How can an antibody grip a surface made mostly of loops, where acids and bases lie close together and exposed backbone borders a small hydrophobic patch on a helix? This site on a DUF3168 domain-containing protein poses that problem.

Target sequence: MVDPNVLADLLLAKLRSLPDIGARVYDGLVPERVPEAGGYIRPYIAFHAGLAADLPGERDLTGLVDVTVADWSPQTTVVGPDARICRIAAQQVTAALTNLPIGGGWLMPDPDAFRVTRPLPDTQATPARAYLPLQWRLITN

Starting antibody Fv: VH: EVQLVESGGGLVQPGKSLKLSCEASGFTFKKYVMHWVRQAPGRGLESVAYIYYNGKETKYADAVKGRFTVSRDNAKNLLFLQMNILKSEDTAMYYCARIYYSVGYWGQGTMVTVSS VL: DIQMTQSPSSLPASLGDRVTINCQASQDVDHYLNWYQQKPGKAPKLLIYYANVRADGVPSRFSGSGSGRDSSFTISSLESEDIGSYYCQQDNKPLLTFGPGTKLEIK

The predicted pose of the binder on its target:
């Protein structure tokens, strides 16, 4: 299994290649003041890499096929100045990352995670913004 | 309901001063930047001034720099435009606006006429 | 400041025509470009934001395209209620700036 730090770097590079929002991909730490357009925040991604590990004892019932389940589940929280722009940006990220080949596998939306399906307002933030967490899972074999 | 109501326009002689006000309601005023936009009769739209949420950052059109000052009172939900050394070229309808991505809210405007 | 230009400045058209208005910015504004409609005696109304997204309640005959320095606005089939002036407006950087406008008239 690929080093999780290498996986994180590869995914960061992919996110940073995206038009517009790729200029504002933050690895864990979002600046106190994010870049702004004409008086509202520009869309950005808060990236949380997570850790990947082999799960010992994960095999099919025959024991003859070595099925490795990678427990690498990164999160990309997409933030926009309002819910509509946040959803548009999230669709761009989803299109870019779904089936992305990475680390000998591919990324898929994580079916087992809690999912926020609509952008939520960040009631504590000024200037006003909305966010949508997207959870991913590395699928191998 | 978001409302922006401008006031303070009128007829004024060149070289004099005038202060415009805009009263905001229906939203959390202090969370938004605000704009003054003007339109001379028969002409297009021209941004005049921009003010940040906290009132500490401002920008002005070149034509009004040094003569106009934008300010805000977040406690009272008021936006102001102090217009000094008025010229005939400043004759226009003045709009208070909240311009924010998917929504643009504009007042009805207040007319300023600068004439001898 | 970012300078905005529009063409044409005046556009006579017939009902049912496809109408296109062009906008150029002096700098790259990415997708931070809006289109406004203004009826005589009224405040401007936002039609298109983020270059190509219709505002709520705006009919599907209105559309925007382009990015960077060159953008366009299209009415697919002109209706009588579409008479008015149309402005592009960048919101990439303060001070926000408008194009000079295009007056749309029914012939």
């Amino acid at each position: 299994m690929v080093d999780p730090n290498v996986l994180a770097d590869l995914l960061l590079a992919k996110l940073r290649s995206l038009p517009d929002i790729g200029a504002r991909v933050y690895d864990g730490l979002v600046p106190e003041r994010v870049p702004e357009a004409g008086g509202y925040i520009r869309p950005y991604i808060a990236f949380h890499a997570g850790l990947a590990a082999d799960l010992p004892g994960e095999r099919d019932l025959t024991g003859l096929v070595d099925v490795t389940v990678a427990d690498w589940s990164p999160q990309t929280t997409v933030v926009g100045p309002d819910a509509r722009i946040c959803r548009i940006a999230a669709q761009q990220v989803t299109a870019a990352l779904t089936n992305l080949p990475i680390g000998g596998g591919w990324l898929m939306p994580d079916p087992d995670a809690f999912r926020v399906t609509r952008p939520l307002p960040d009631t504590q933030a000024t200037p006003a913004r909305a966010y949508l967490p997207l959870q991913w899972r590395l699928i191998t074999n | 309901e978001v409302q922006l109501v401008e006031s303070g326009g009128g007829l004024v002689q060149p070289g004099k001063s005038l202060k415009l006000s805009c009263e905001a309601s229906g939203f959390t005023f202090k969370k938004y930047v605000m704009h003054w936009v003007r339109q001379a009769p028969g002409r297009g739209l021209e941004s005049v001034a921009y003010i940040y949420y906290n009132g500490k950052e401002t920008k002005y059109a070149d034509a009004v720099k040094g003569r106009f000052t934008v300010s805000r009172d977040n406690a009272k939900n008021l936006l102001f435009l102090q217009m000094n050394i008025l010229k005939s070229e400043d004759t226009a309808m003045y709009y208070c606006a909240r311009i924010y991505y998917s929504v643009g809210y504009w007042g009805q405007g207040t007319m300023v006429t600068v004439s001898s | 400041d970012i300078q905005m230009t529009q063409s044409p400045s005046s556009l006579p058209a017939s009902l049912g025509d496809r109408v296109t208005i062009n906008c150029q910015a002096s700098q790259d504004v990415d997708h931070y470009l809006n289109w406004y409609q203004q009826k005589p005696g009224k405040a401007p109304k936002l039609l298109i934001y983020y270059a190509n997204v219709r505002a709520d309640g705006v009919p599907s005959r209105f559309s925007g395209s382009g990015s960077g320095r060159d953008s366009s606005f299209t009415i697919s089939s002109l209706e009588s209620e579409d008479i008015g002036s149309y402005y592009c407006q960048q919101d990439n950087k303060p001070l926000l700036t408008f194009g000079p406008g295009t007056k749309l008239e029914i012939k």

Every structure here is modelled, and every verdict on binding comes from a prediction rather than a measurement. H: and L: mark the binder's heavy and light chains, each numbered sequentially, and unprefixed residues belong to the target. Each step starts from the baseline, the best design so far.

Problem: How does L:Asn92→Asp/L:Lys93→Asp, in CDR-L3, compare with the starting design?

Solution: It ranks higher and becomes the baseline. L:Asp92 keeps its backbone hydrogen bond to Arg42 and turns the side-chain bond into a salt bridge. L:Asp93 only grazes Gly38, as the lysine does, and L:Tyr50 loses its hydrogen bond to Asp20. A more negative loop plausibly suits the nearby arginine, though neither mutation can claim the gain alone.

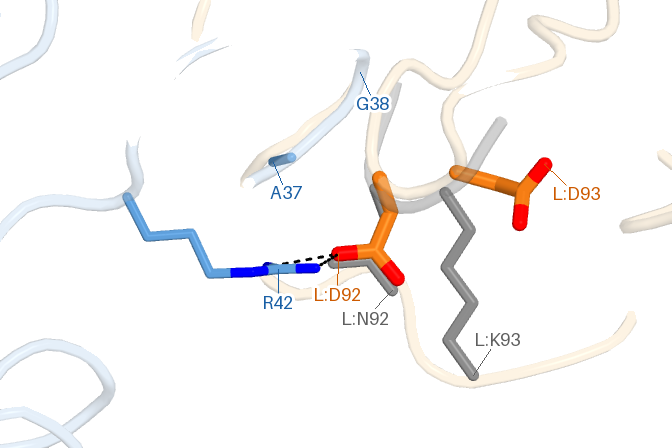
L:Asn92→Asp/L:Lys93→Asp beside Ala37, Gly38 and Arg42, with old side chains gray, new ones orange and target residues blue. Throughout, dashed lines are the polar contacts of just the one model drawn; the discussion ignores those that don't recur across predictions.

Problem: What follows from H:Tyr50→Lys/L:Tyr50→Phe, in the second CDR of each chain?

Solution: The design ranks far lower and is dropped. In the baseline, H:Tyr50 rests against Gly39 and L:Tyr50 against Ile85. The mutant cannot be placed reliably, so its contacts are unknown. Trading a ring for a charge is the harsher change, but either mutation could be responsible.

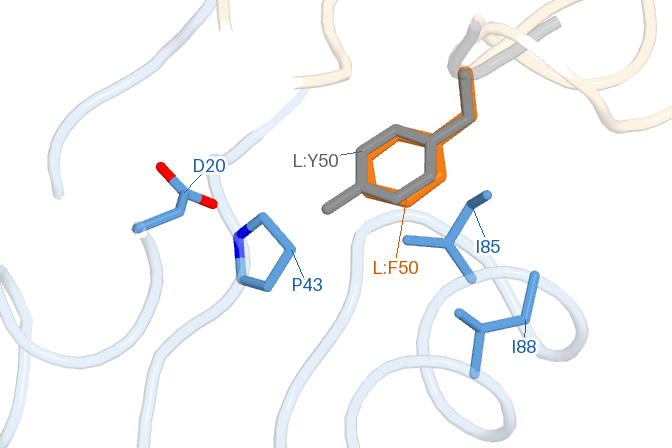
L:Tyr50→Phe with Asp20, Pro43, Ile85 and Ile88.

Problem: Where does H:Tyr53→Leu/L:Val53→Leu, in the same loops, rank?

Solution: About level, so the baseline stands. H:Leu53 covers Thr126 and Pro127 as the tyrosine does, suggesting that this contact needs no aromatic ring. The longer L:Leu53 sits more fully against Arg84 and Ile88, with no net benefit.

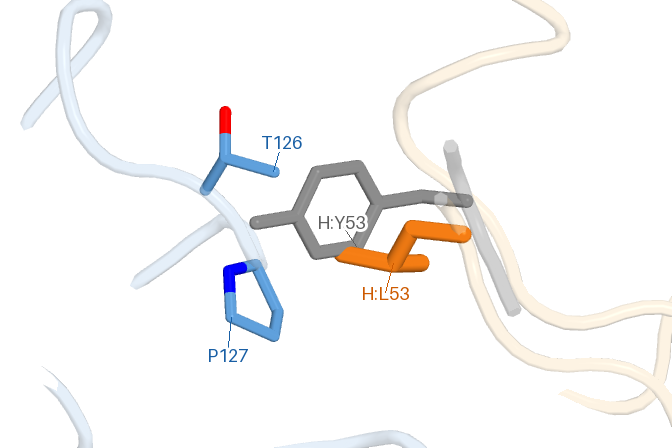
H:Tyr53→Leu beside Thr126 and Pro127.

Problem: What does H:Tyr52→Phe/L:Asp92→Asn, in CDR-H2 and CDR-L3, do?

Solution: The rank hardly moves, and neither mutation is kept. Lacking the hydroxyl, H:Phe52 lies against Arg33 and Glu36 without hydrogen bonding, while L:Asn92 returns to a neutral bond with Arg42. Asp82 changes partners from H:Ser102 to L:Tyr49, among other shifts. Such rearrangements may compensate, or the lost bonds and salt bridge may contribute little.

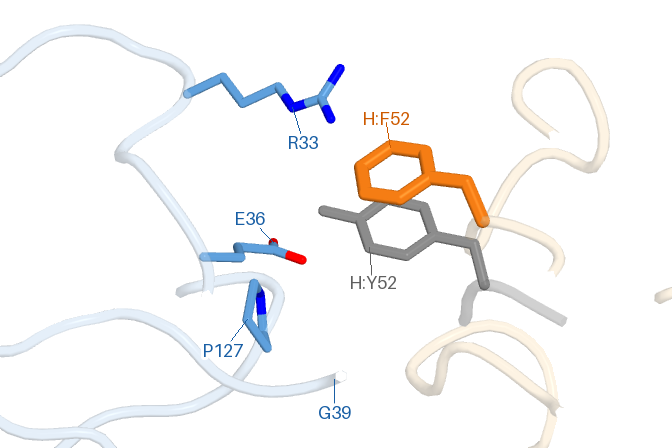
H:Tyr52→Phe with Arg33, Glu36, Gly39 and Pro127.

Problem: L:Tyr50→Arg/L:Ala55→Arg adds positive charge to CDR-L2. How does it fare?

Solution: It ranks lower and is set aside. L:Arg50 keeps the Ile85 contact and gains a salt bridge to Asp20, but L:Asp30 loses touch with Asp20, and L:Arg55 lacks even the alanine's faint contact with Arg84. Added positive charge may be unwelcome beside a helix that presents arginine and isoleucines.

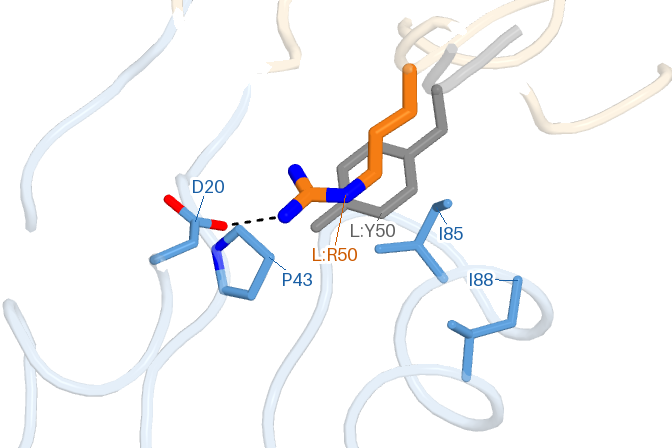
L:Tyr50→Arg among Asp20, Pro43, Ile85 and Ile88.

Problem: What is the effect of H:Tyr53→Phe/L:Tyr32→Lys, in CDR-H2 and CDR-L1?

Solution: This pair ranks far lower, leaving the baseline in place. No dependable model of the complex emerges. In the baseline, L:Tyr32 hydrogen bonds to Asp20 and lies against Ala37 and Arg42, while H:Tyr53 covers Thr126 and Pro127. Since leucine is tolerated in place of H:Tyr53, losing the light-chain ring is the likelier cause.

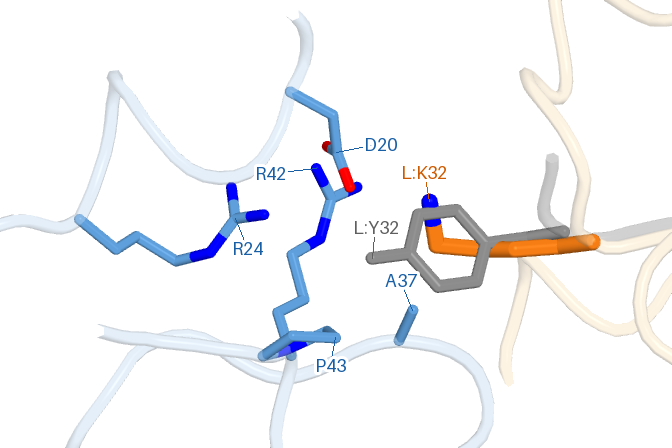
L:Tyr32→Lys with Asp20, Arg24, Ala37 and Arg42.

Problem: How does the design respond to L:Asp92→Leu/L:Asp93→Arg in CDR-L3?

Solution: It ranks far lower, and both aspartates stay. The mutant's position on the target is uncertain. Leucine cannot reproduce the salt bridge to Arg42, and arginine replaces an acid that merely brushes Gly38. The combined swing toward positive charge probably disfavors this patch.

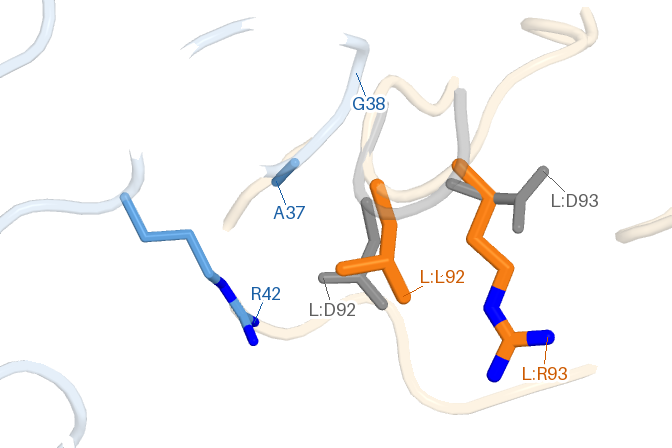
L:Asp92→Leu/L:Asp93→Arg beside Ala37, Gly38 and Arg42.

Problem: What comes of H:Ile99→Leu/L:Asp30→Asn, in CDR-H3 and CDR-L1?

Solution: The result ranks higher, and both mutations carry forward. L:Asp30 holds a negative charge close to Asp20, whereas the similarly shaped asparagine keeps the contact without the repulsion. That relief is a plausible cause. H:Leu99, like the isoleucine, has no lasting target contact, though it could influence the loop's shape.

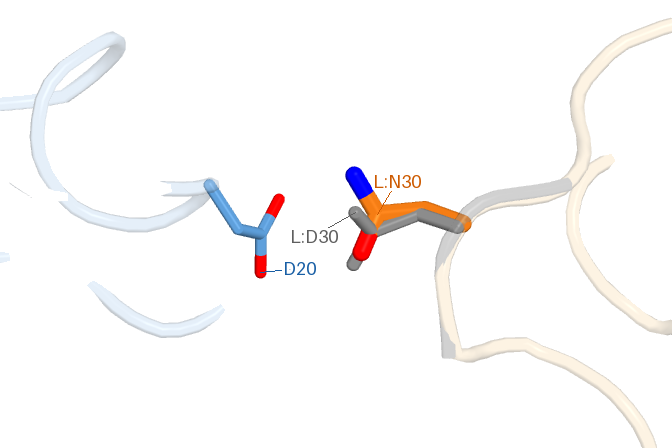
L:Asp30→Asn next to Asp20.

Problem: H:Leu99→Trp/L:Leu96→Tyr puts a ring into the third CDR of each chain. Where does it rank?

Solution: Lower, so the leucines remain. H:Trp99 just reaches Gly38, and L:Tyr96 turns a glancing contact with that glycine into close packing and a hydrogen bond to its backbone. However, H:Tyr100 loses contact with Tyr40. The added bulk may disturb the seating of this target loop.

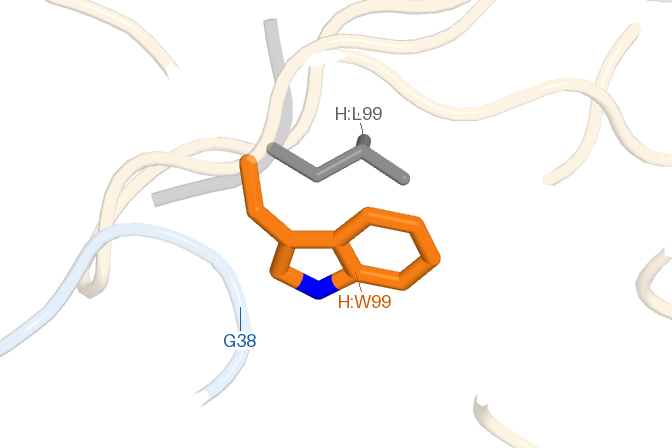
H:Leu99→Trp near Gly38.

Problem: How does L:Arg54→Ile/L:Asp93→Pro, in CDR-L2 and CDR-L3, compare?

Solution: It ranks lower and is discarded. L:Ile54 preserves the backbone hydrogen bond to Arg84. L:Pro93 skims Glu36, Gly38 and Arg42, and L:Asp91 gains contact with Ala37 and Gly38, but L:Asp92 loses its backbone bond to Arg42. Proline may reshape the loop while removing a useful charge, although its effect is not isolated.

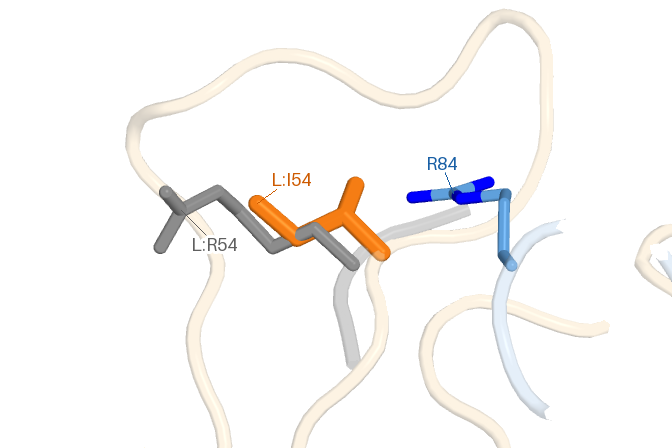
L:Arg54→Ile beside Arg84.

Problem: What does H:Lys31→Arg, in CDR-H1, do alone?

Solution: The ranking is essentially unchanged, and lysine stays. In this baseline the lysine only brushes Thr123 and Thr126, while arginine hydrogen bonds to the backbone of Thr123 and Ala125. These bonds may do little more than replace bonds to water.

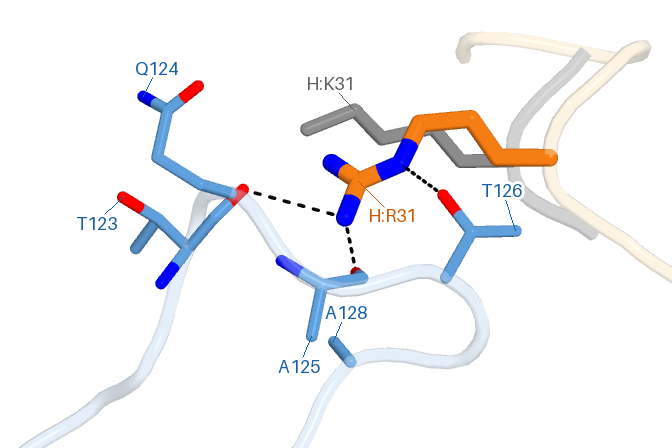
H:Lys31→Arg with Thr123, Ala125, Thr126 and Ala128.

Problem: What happens with H:Glu57→Lys/L:Tyr49→Thr, in CDR-H2 and the light framework?

Solution: The design ranks far lower and is not kept. The baseline's H:Glu57 forms a salt bridge with Arg33, and L:Tyr49 leans on Ile85. Lysine could repel Arg33 and threonine could leave a gap at the helix, but the modelled complex is too uncertain to confirm either.

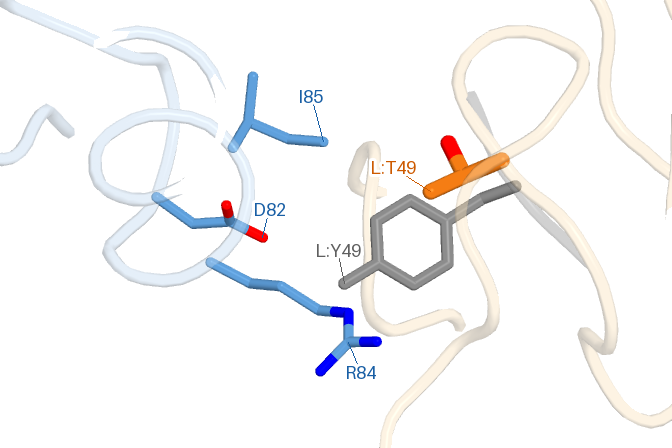
L:Tyr49→Thr with Asp82, Arg84 and Ile85.

Problem: Where does H:Tyr52→His/L:Ala55→Trp, in CDR-H2 and CDR-L2, land?

Solution: It roughly ties with the baseline, which is retained. H:His52 still hydrogen bonds to Arg33 and Glu36, though it now rests only against Arg33. L:Trp55 hardly engages Arg84, just like the alanine. New contacts elsewhere, including a bond from H:Tyr53 to Glu36, bring no evident advantage.

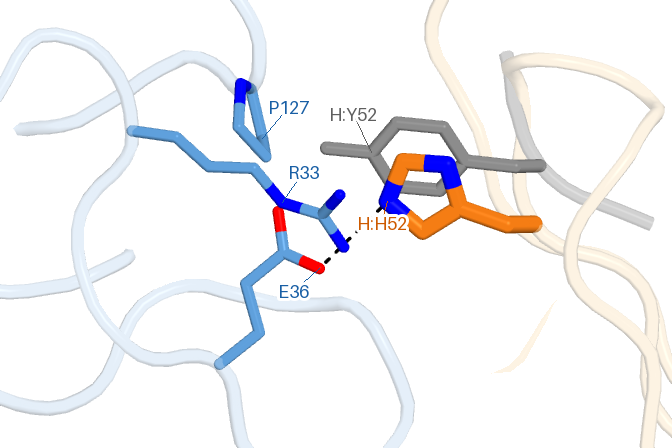
H:Tyr52→His beside Arg33, Glu36 and Pro127.

Problem: What does H:Tyr101→Ala, in CDR-H3, do alone?

Solution: It ranks higher and becomes the baseline. Alanine still meets Tyr40 and Pro81, exchanging Ile85 for Asp82. H:Lys31 gains hydrogen bonds to the backbone of Ala125 and Ala128, and H:Tyr32 settles against Ala128, although L:Arg54 loses its bond to Arg84. Removing the ring seems to let the heavy chain sit more snugly.

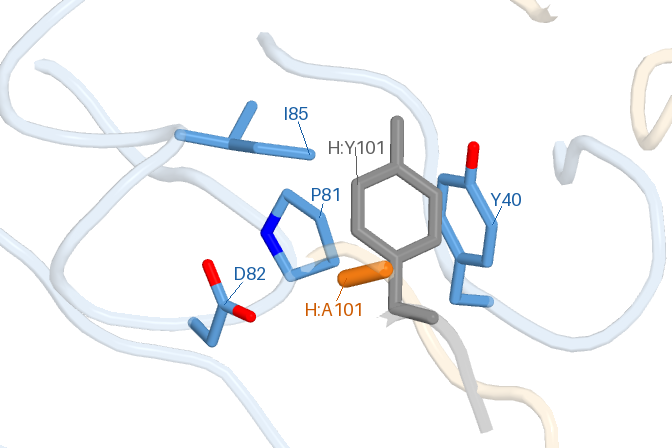
H:Tyr101→Ala with Tyr40, Pro81, Asp82 and Ile85.

Problem: How does H:Tyr100→His/L:Val53→Tyr, in CDR-H3 and CDR-L2, fare?

Solution: The pair ranks higher and is adopted. H:His100 stays against Tyr40 and Ala128, gives up packing against Pro81, and shifts its hydrogen bond from the backbone of Ala128 to that of Pro81. L:Tyr53 keeps the Ile88 contact, while H:Tyr52 leaves Pro127. A better fit for the smaller ring or broader coverage of Ile88 could explain the gain.

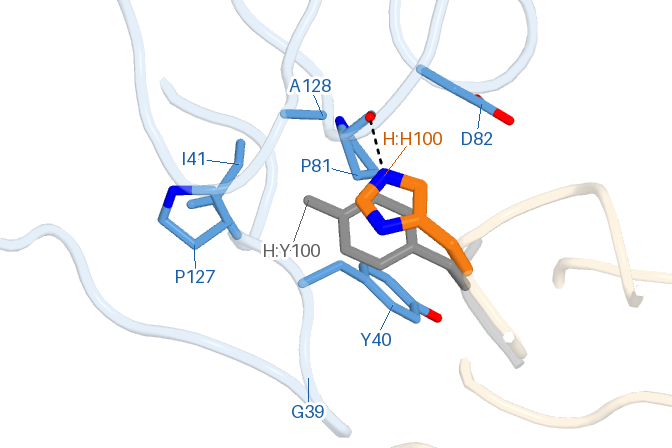
H:Tyr100→His among Tyr40, Pro81, Asp82 and Ala128.

Problem: What results from H:Lys31→Arg/H:Tyr52→Arg, in CDR-H1 and CDR-H2?

Solution: The rank is about the same, so the baseline holds. H:Arg31 bonds to the backbone of Asp122 instead of Thr123 and adds packing along that loop. H:Arg52 replaces the tyrosine's hydrogen bonds with a salt bridge to Glu36, but sits close to Arg33, so attraction and repulsion may cancel.

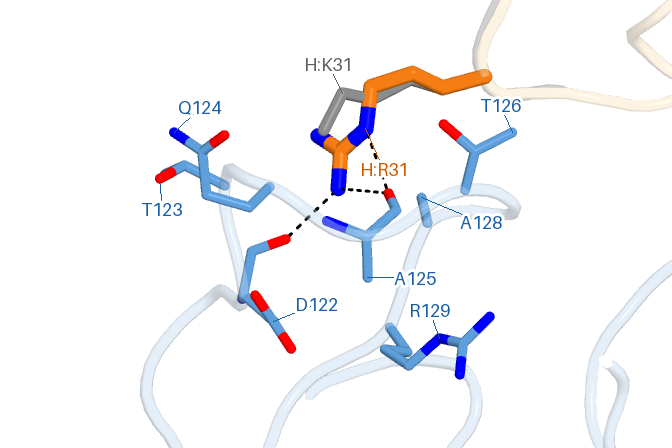
H:Lys31→Arg with Asp122, Thr123, Ala125 and Ala128.

Problem: How does H:Lys31→Arg/H:Tyr53→Trp, in the same loops, compare?

Solution: It comes out about even and is not carried forward. H:Arg31 again reaches the backbone of Asp122 and Ala125, and H:His100 gains a bond to that of Ala128. H:Trp53 covers Thr126 and Pro127 just as tyrosine does, so the larger ring appears to find nothing extra.

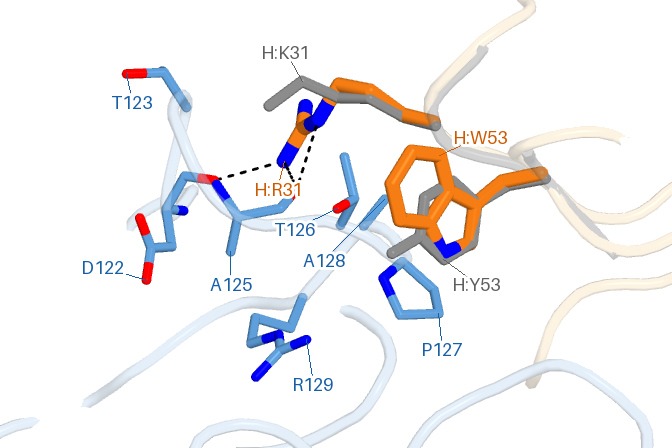
H:Lys31→Arg/H:Tyr53→Trp with Asp122, Ala125, Thr126 and Pro127.

The best design overall carries H:Ile99→Leu/H:Tyr100→His/H:Tyr101→Ala/L:Asp30→Asn/L:Val53→Tyr/L:Asn92→Asp/L:Lys93→Asp. It ranks far higher than the start, and its interface is predicted with confidence.

Final sequence: VH: EVQLVESGGGLVQPGKSLKLSCEASGFTFKKYVMHWVRQAPGRGLESVAYIYYNGKETKYADAVKGRFTVSRDNAKNLLFLQMNILKSEDTAMYYCARLHASVGYWGQGTMVTVSS VL: DIQMTQSPSSLPASLGDRVTINCQASQDVNHYLNWYQQKPGKAPKLLIYYANYRADGVPSRFSGSGSGRDSSFTISSLESEDIGSYYCQQDDDPLLTFGPGTKLEIK

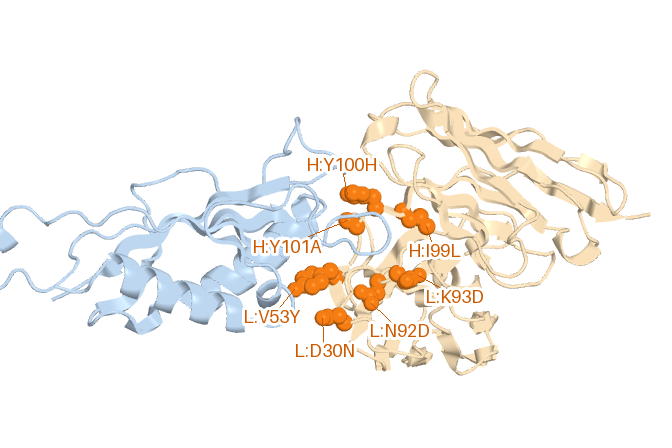
The whole final complex, with the target pale blue, the binder pale orange and side chains that differ from the start as orange spheres.

The predictions favor a binder that matches this target's charges patch by patch: an acidic CDR-L3 near Arg42, H:Glu57 opposite Arg33, and neutral L:Asn30 beside Asp20. Around Tyr40 and Pro81 they favor a compact CDR-H3, with H:His100 and especially H:Ala101, the only gain traced to a single mutation. L:Asp91, never varied, holds Gly38 and Tyr40. Light-chain tyrosines supply much of the remaining surface, with L:Tyr32 between Asp20 and Arg42, and L:Tyr49, L:Tyr50 and L:Tyr53 over the helix bearing Ile85 and Ile88.

Other contacts look permissive. H:Lys31 can be arginine, H:Tyr52 accepts phenylalanine, histidine or arginine, and H:Tyr53 accepts leucine or tryptophan, all without clear gain. Judging from paired mutations, the changes to avoid are added positive charge near the target's arginines, charged or small replacements for the light-chain tyrosines or H:Tyr50, bulky rings beside Gly38, and proline in place of L:Asp93. An extra hydrogen bond or salt bridge does not by itself ensure better predicted binding.